Target, a (2Fe-2S) ferredoxin domain-containing protein from Bacillaceae: MKQLNHPFTKQLFLCNGKSCSRNGAEDVTKAIRDEIRQVNAEHDIHTTKTLCNGKCQEGPIVIVYPEGIWYGGMTEEGGRKLIERIIGKTEQ

Starting nanobody (VHH): QVQLVESGGGLVQPGGSLRLSCAASGSVSNIDTMGWYRQAPGEQRESVASMSSSGKTRYADSVKGRFTISRDNAKNTVALQMNSLKPEDTAVYYCHAIFFEGENLFQYWGQGTQVTVSS

Structure prediction before any mutation:
């Protein structure tokens, strides 16, 4: 096996498992991806849709890597703001 | 902690108007975005409108041109002027606020106020 370097500045894992989808995860995913596109950050922020992660009852779950921060109950506006914050911190 | 209190819901005829208001209290110095969501019976909660502390607004397509969000940052209040109301606007409307504390994102919800558009 070969260890890879961390390939992205940020990576977001977006739960779209059954429970998360029931709580609006598709709309959250769209809002996050649209915001990344609007701020021209596709180069720096990668998003990955996942299935269940063990916390789906608290969904929609969004996990921010490399920091390992977990958000439950994520909303469209929360997702957009998270992206805006990531970009703002990168330029500070 | 932040607490959100909504007011202004009620029953109105189609074509009528209502104004919702929401006041934030508690640790309110860092509220970034305030806004409104709504949920009709059997539906997912959906975004209606939002306004950032810098005045940036977003609206759901279904309410553009009919609803207007406004905000008083000094009082930490947000209002939603709802005009030309339709039966499909019937829902519980929730106030929503977002802020950061350090590196962590926080959000708060109000308890909701009922809006009913019916003849």
């Amino acid at each position: 096996m070969k260890q890879l370097n961390h390939p992205f500045t940020k990576q977001l894992f977006l739960c779209n498992g059954k429970s998360c989808s029931r709580n609006g995860a598709e709309d959250v995913t769209k809002a996050i991806r649209d915001e990344i596109r609007q701020v021209n950050a596709e180069h720096d922020i990668h998003t990955t849709k996942t299935l269940c992660n063990g916390k789906c009852q608290e969904g929609p779950i969004v996990i921010v890597y490399p920091e390992g921060i977990w958000y439950g109950g994520m909303t469209e506006e929360g997702g957009r703001k998270l992206i805006e914050r990531i970009i703002g911190k990168t330029e500070q | 902690q932040v607490q959100l209190v909504e007011s202004g819901g009620g029953l109105v005829q189609p074509g009528g108007s209502l104004r919702l208001s929401c006041a934030a209290s508690g640790s309110v110095s860092n509220i970034d975005t305030m806004g409104w969501y709504r949920q009709a019976p059997g539906e997912q909660r959906e975004s209606v409108a939002s306004m950032s502390s810098s005045g940036k607004t977003r609206y759901a397509d279904s309410v553009k041109g009919r609803f207007t969000i406004s905000r008083d940052n000094a009082k930490n209040t947000v209002a939603l002027q709802m005009n030309s109301l339709k039966p499909e606007d019937t829902a519980v409307y929730y106030c929503h606020a977002i802020f950061f504390e350090g590196e962590n994102l926080f959000q708060y919800w109000g308890q909701g106020t009922q809006v009913t558009v019916s003849s």

The site was mostly helical, centred on the target's Glu77, Arg80, Lys81, Glu84 and Arg85, with Tyr71 on a strand and Thr75 in a loop. The nanobody met it with all three CDRs and some framework residues. Numbering is sequential along each chain, rather than by an antibody scheme. All structures and binding effects here were predicted, not measured.

The first mutant combined T33Y in CDR1 with F100E, G102Q and F106Y in CDR3, and was expected to enhance affinity. Thr33 had touched only the target's Glu77, whereas tyrosine also reached Arg80 and Lys81 and hydrogen-bonded to Glu84. Phe100 had rested against the target's Lys81 and Arg85, and glutamate formed salt bridges with both. Gln102 lost the glycine's backbone hydrogen bond to Arg85, and position 106 stayed off the interface. Broader packing and matched charges plausibly helped, though this mutant could not separate them. It became the baseline.

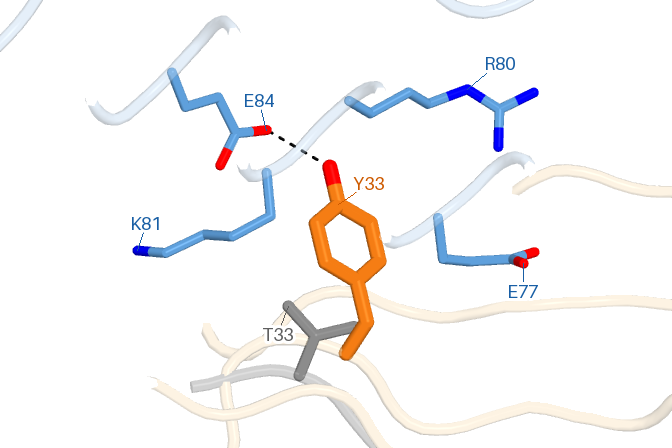
T33Y beside the target's Glu77, Arg80, Lys81 and Glu84, with the old side chain gray, the new one orange and target residues blue. Throughout, dashed lines are the polar contacts of just the one model drawn; the discussion ignores those that don't recur across predictions.

D32L in CDR1, K56F and R58K in CDR2, and I98V in CDR3 were together expected to reduce affinity sharply. No reliable complex emerged, so only the old contacts offered clues. Leucine could not keep Asp32's salt bridge to the target's Lys81, and valine shortened a side chain nestled against Glu77, Gly78 and Lys81. Lys56 had only grazed the target, and Arg58 had leaned on its Arg80 despite their like charges. No one mutation could be blamed.

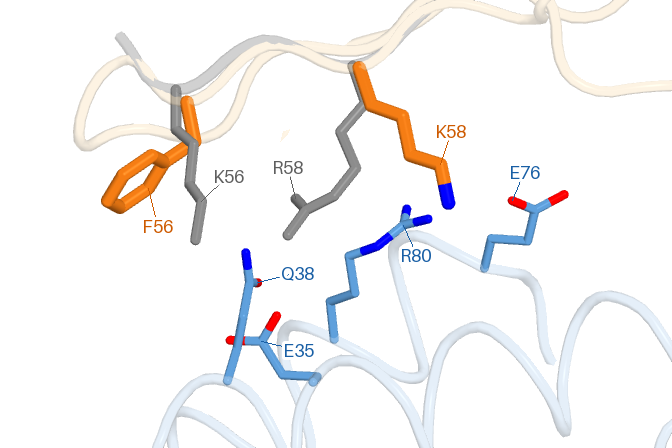
R58K and K56F overlaid on the earlier pose, with the target's Glu35, Gln38, Glu76 and Arg80.

I98F alone was also expected to reduce affinity greatly, and its binding mode was uncertain. Ile98 sat against the target's Glu77, Gly78 and Lys81. Glycine lets a partner come close to the helix backbone, and a rigid phenyl ring was probably too bulky for that close fit.

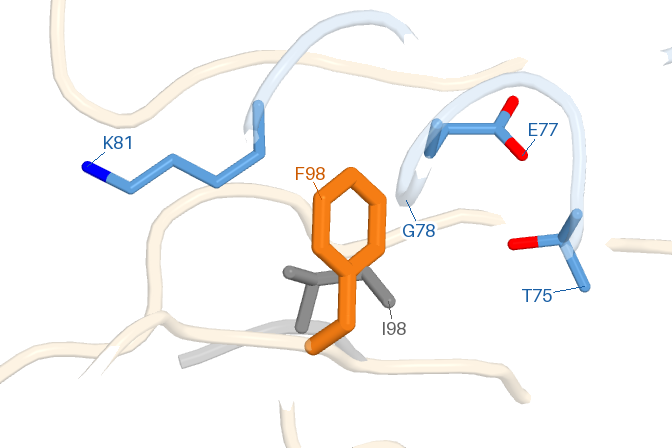
I98F placed on the earlier pose, with the target's Thr75, Glu77, Gly78 and Lys81.

With Y33K, a large reduction in affinity was expected, and the complex could not be modelled confidently. Lysine might have paired with the target's Glu77 or Glu84, but Arg80 and Lys81 bordered the same spot. Giving up the ring's broad packing for a flexible, positive chain was the likely problem.

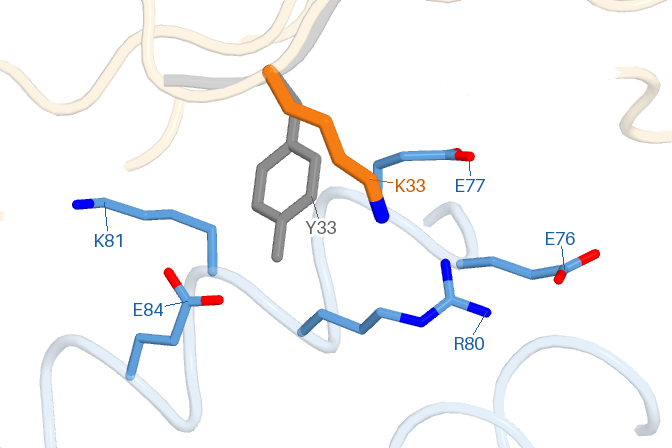
Y33K superimposed on the earlier pose, with the target's Glu76, Glu77, Arg80, Lys81 and Glu84.

L105K in CDR3 was expected to reduce affinity severely, leaving no trustworthy placement. Leu105 had lain among the target's Tyr71, Leu82 and the hydrocarbon stems of Lys81 and Arg85. Lysine would presumably push a charge into that greasy patch, with positive neighbours as well.

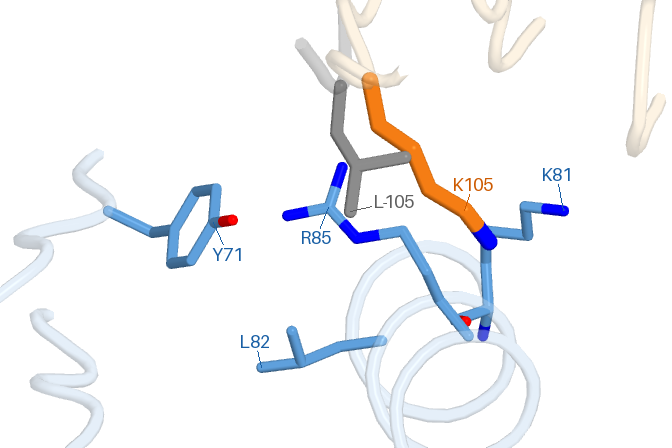
L105K laid over the earlier pose, with the target's Tyr71, Lys81, Leu82 and Arg85.

A mutant carrying Y33W, E100L and L105I was expected to reduce affinity. Trp33 still covered the target's Glu77, Arg80 and Lys81 but lost the hydrogen bond to Glu84. Leu100 touched Lys81 without the glutamate's salt bridges, and Ile105 kept Lys81 and Leu82 while losing Tyr71 and Arg85. New salt bridges from the binder's Lys56 to Glu84 and Glu103 to Arg85 apparently did not compensate, and the baseline stood.

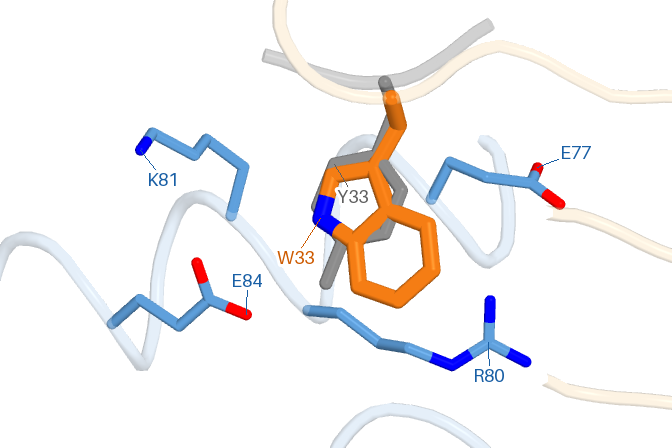
Y33W with the target's Glu77, Arg80, Lys81 and Glu84.

S54N in CDR2 was expected to leave affinity about the same. Neither small polar side chain made a lasting contact with the target, and serine was retained.

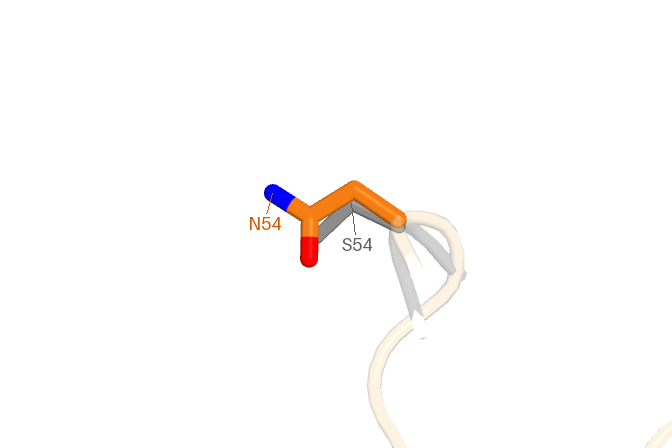
S54N, with no target residue near enough to draw.

Q107A in CDR3 was expected to enhance affinity. Gln107 had hydrogen-bonded to the target's Thr75 and Gly73 backbone, and alanine made no stable contact at all. Elsewhere, the binder's framework Tyr37 gained a hydrogen bond to the Glu76 backbone and Lys56 paired with Glu84, although Asp32 also came near that like-charged glutamate. Trimming the side chain may have let the nanobody settle better, a reminder that a modelled hydrogen bond need not be a net benefit. Ala107 joined the baseline.

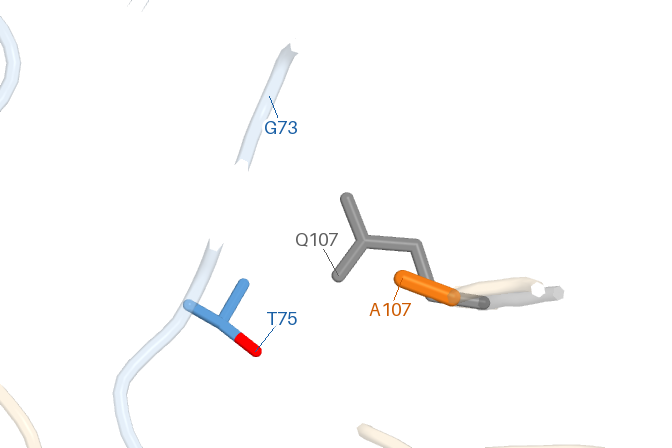
Q107A with the target's Gly73 and Thr75.

Next came N30G, S53I and N104G, one in each CDR, which together were expected to enhance affinity. Positions 30 and 53 stayed clear of the target. Asn104 had brushed Arg85, and Gly104 brushed both Arg85 and Tyr71. Nearby, the binder's Glu100 gained packing against Lys81, and backbone hydrogen bonding to Arg85 moved from Glu103 to Glu101 and Gln102. Glycine's flexibility may have eased that loop arrangement, but it was not tested alone. All three were carried forward.

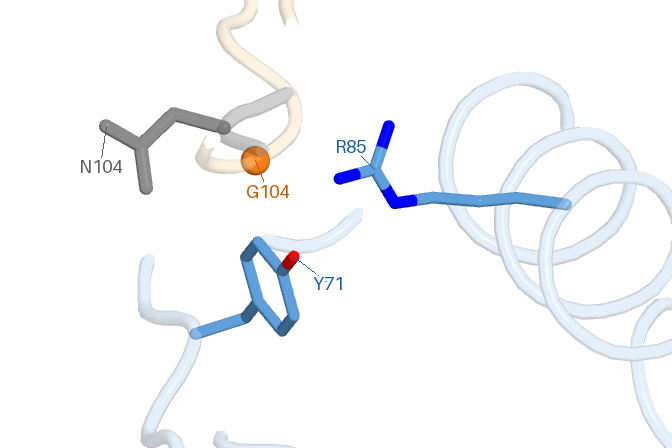
N104G with the target's Tyr71 and Arg85.

Combining D32E, Y33P, R58V and E103D was expected to reduce affinity drastically, with no dependable structure to inspect. Proline removed the tyrosine's ring and hydroxyl and would constrain CDR1, making it a natural suspect. However, the mutant also lengthened the acid paired with the target's Lys81, shortened the residue resting on Arg80 and trimmed one that skimmed Arg85.

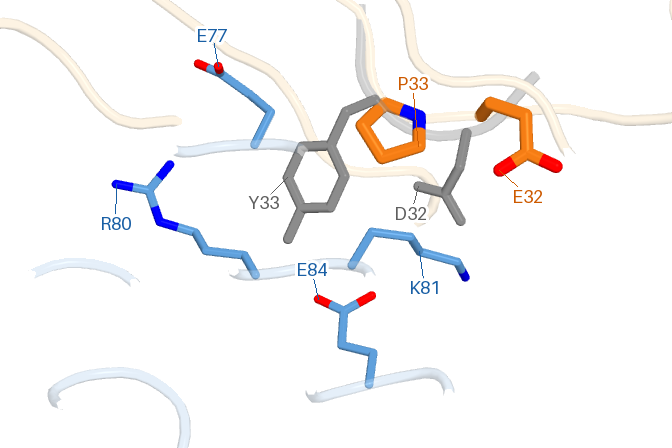
Y33P and D32E overlaid on the earlier pose, with the target's Glu77, Arg80, Lys81 and Glu84.

For S29F in CDR1 with E101L and E103R in CDR3, the expectation was a steep reduction in affinity, and the docking was unreliable. Ser29 had no persistent contact, Glu101 bonded to the target's Arg85 through its backbone, and Glu103 only skimmed that arginine. These contacts explained little, though losing acids beside a basic patch or disturbing the loops could have mattered.

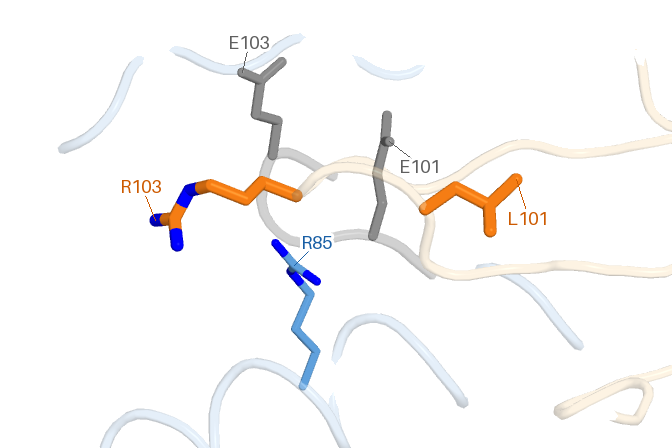
E101L and E103R placed on the earlier pose, with the target's Arg85.

D32S, S50A, R58T and L105E together were expected to reduce affinity heavily, again without a credible complex. The mutant removed Asp32's charge next to the target's Lys81, the CDR2 Ser50 hydroxyl that bonded to Glu77, and Arg58's long reach to Arg80. It also put a carboxylate where Leu105 had met Leu82. Any of these could have contributed.

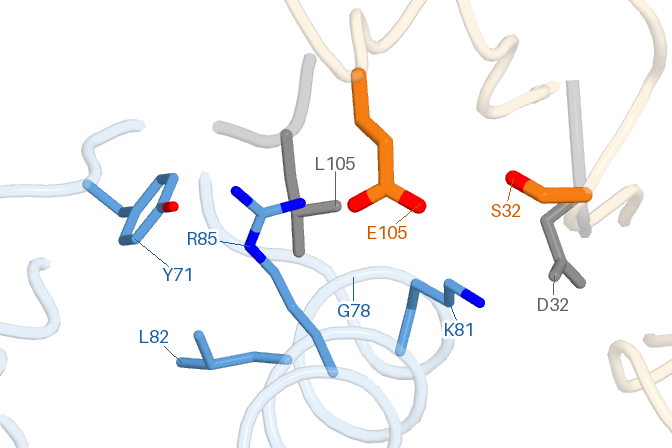
L105E and D32S superimposed on the earlier pose, with the target's Tyr71, Gly78, Lys81, Leu82 and Arg85.

L105T by itself was expected to reduce affinity greatly, and its pose was unresolved. Threonine is uncharged, so repulsion could not account for every loss at this position. Shorter and more polar than leucine, it probably failed to fill the space by the target's Lys81, Leu82 and Arg85.

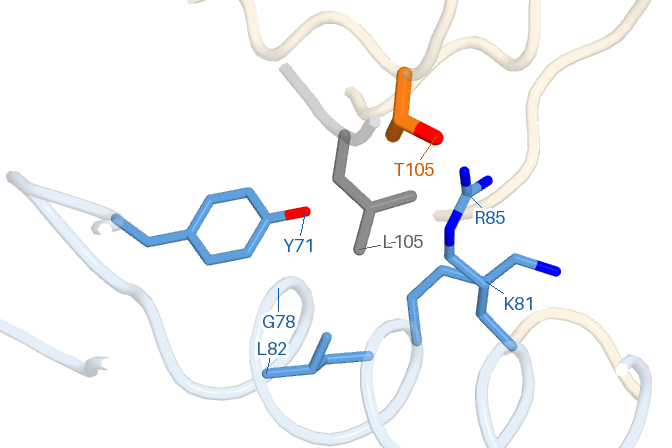
L105T laid over the earlier pose, with the target's Tyr71, Gly78, Lys81, Leu82 and Arg85.

The conservative L105I was expected to reduce affinity too, though less severely. Isoleucine touched the same target residues, Lys81, Leu82 and Arg85, and the binder's Lys56 gained a hydrogen bond to Gln38. The contacts did not explain the loss, but branching closer to the backbone may have fitted less well. Leucine stayed.

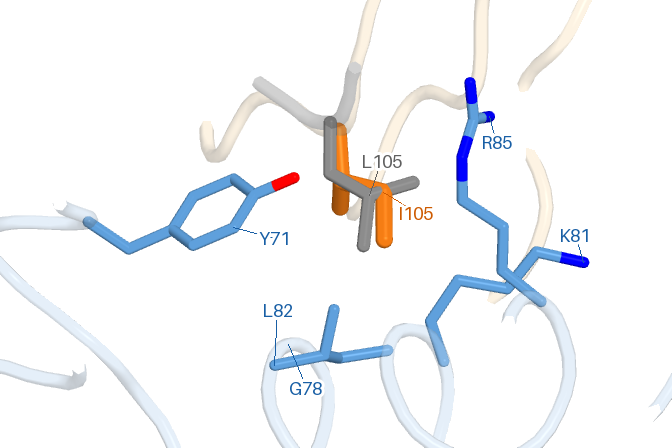
L105I with the target's Tyr71, Gly78, Lys81, Leu82 and Arg85.

E103R on its own was expected to leave affinity essentially unchanged. Either side chain made only glancing contact with the target's Arg85, which probably made the charge reversal tolerable. That pointed to S29F, E101L or the combination as the source of the earlier triple mutant's loss. Glu103 was kept.

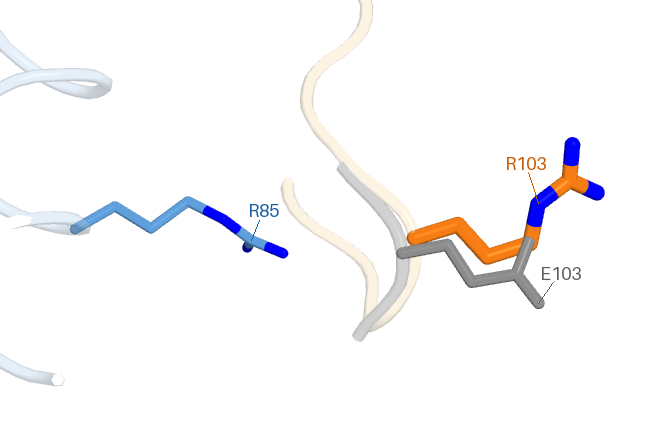
E103R with the target's Arg85.

The reversion Y33T was expected to reduce affinity substantially. Threonine touched only the target's Glu77, surrendering Arg80, Lys81 and the hydrogen bond to Glu84, while the binder's Ser47 picked up a hydrogen bond to Glu77. This isolated Tyr33 as a major predicted contributor in the baseline, probably because its ring spanned so much of the helix face.

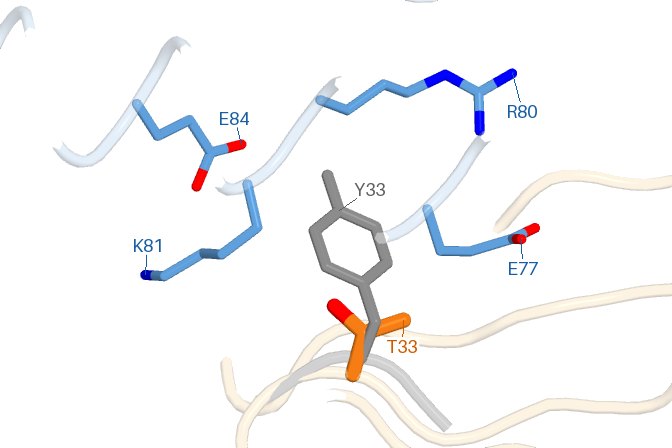
Y33T with the target's Glu77, Arg80, Lys81 and Glu84.

F99Q in CDR3 was expected to enhance affinity. Neither residue contacted the target consistently, although the adjacent Glu100 gained packing against the target's Arg85. Any benefit was probably indirect, perhaps through loop shape, and the mutation was kept.

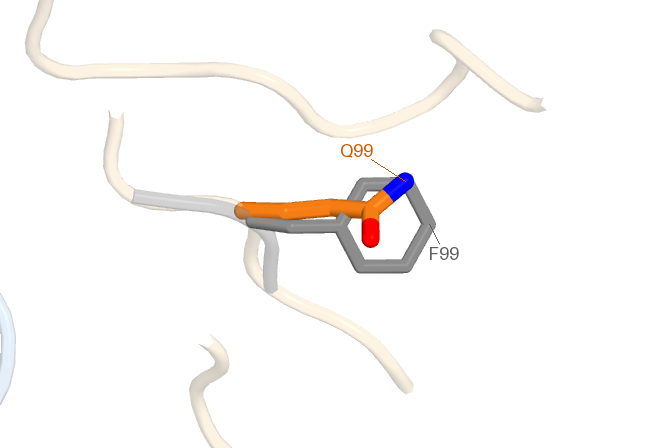
F99Q, with no target residue close enough to show.

That mutant was the best overall, carrying N30G, T33Y, S53I, F99Q, F100E, G102Q, N104G, F106Y and Q107A. It was expected to bind far better than the starting nanobody, with moderate confidence in the modelled interface.

Final sequence: QVQLVESGGGLVQPGGSLRLSCAASGSVSGIDYMGWYRQAPGEQRESVASMSISGKTRYADSVKGRFTISRDNAKNTVALQMNSLKPEDTAVYYCHAIQEEQEGLYAYWGQGTQVTVSS

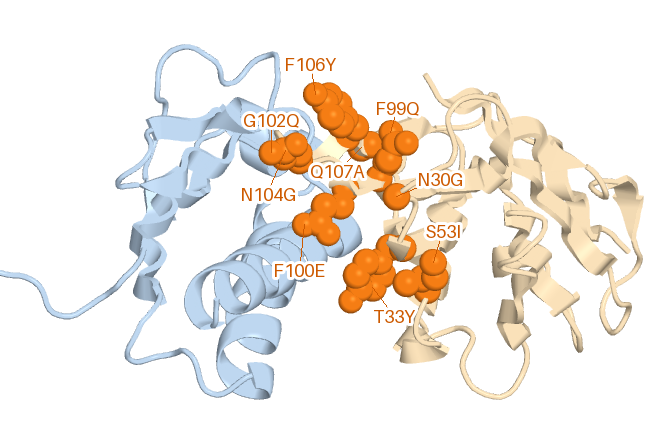
The final complex, with the target pale blue, the binder pale orange and side chains changed from the start as orange spheres.

For this target, the predictions favored a close fit along the helix running through Glu77 to Arg85. The clearest binder preferences were tyrosine at 33, to span that face and bond to Glu84, and leucine at 105, to fill the patch around Leu82. Isoleucine at 98 suited the tight approach to Gly78 better than phenylalanine.

Around that core, the favored designs used acids at 32 and 100 to meet the target's Lys81, with Glu100 also pairing with Arg85. The binder's Tyr37 and Ser50 hydrogen-bonded to Glu77, and His96 to Thr75. None of these was tested singly, and neither was Arg58. Alanine was preferred to glutamine at 107 and glutamine to phenylalanine at 99, while 54 and 103 tolerated the swaps tried alone. The predictions argued against shrinking or charging 33, adding a ring at 98, and putting polar, charged or β-branched residues at 105.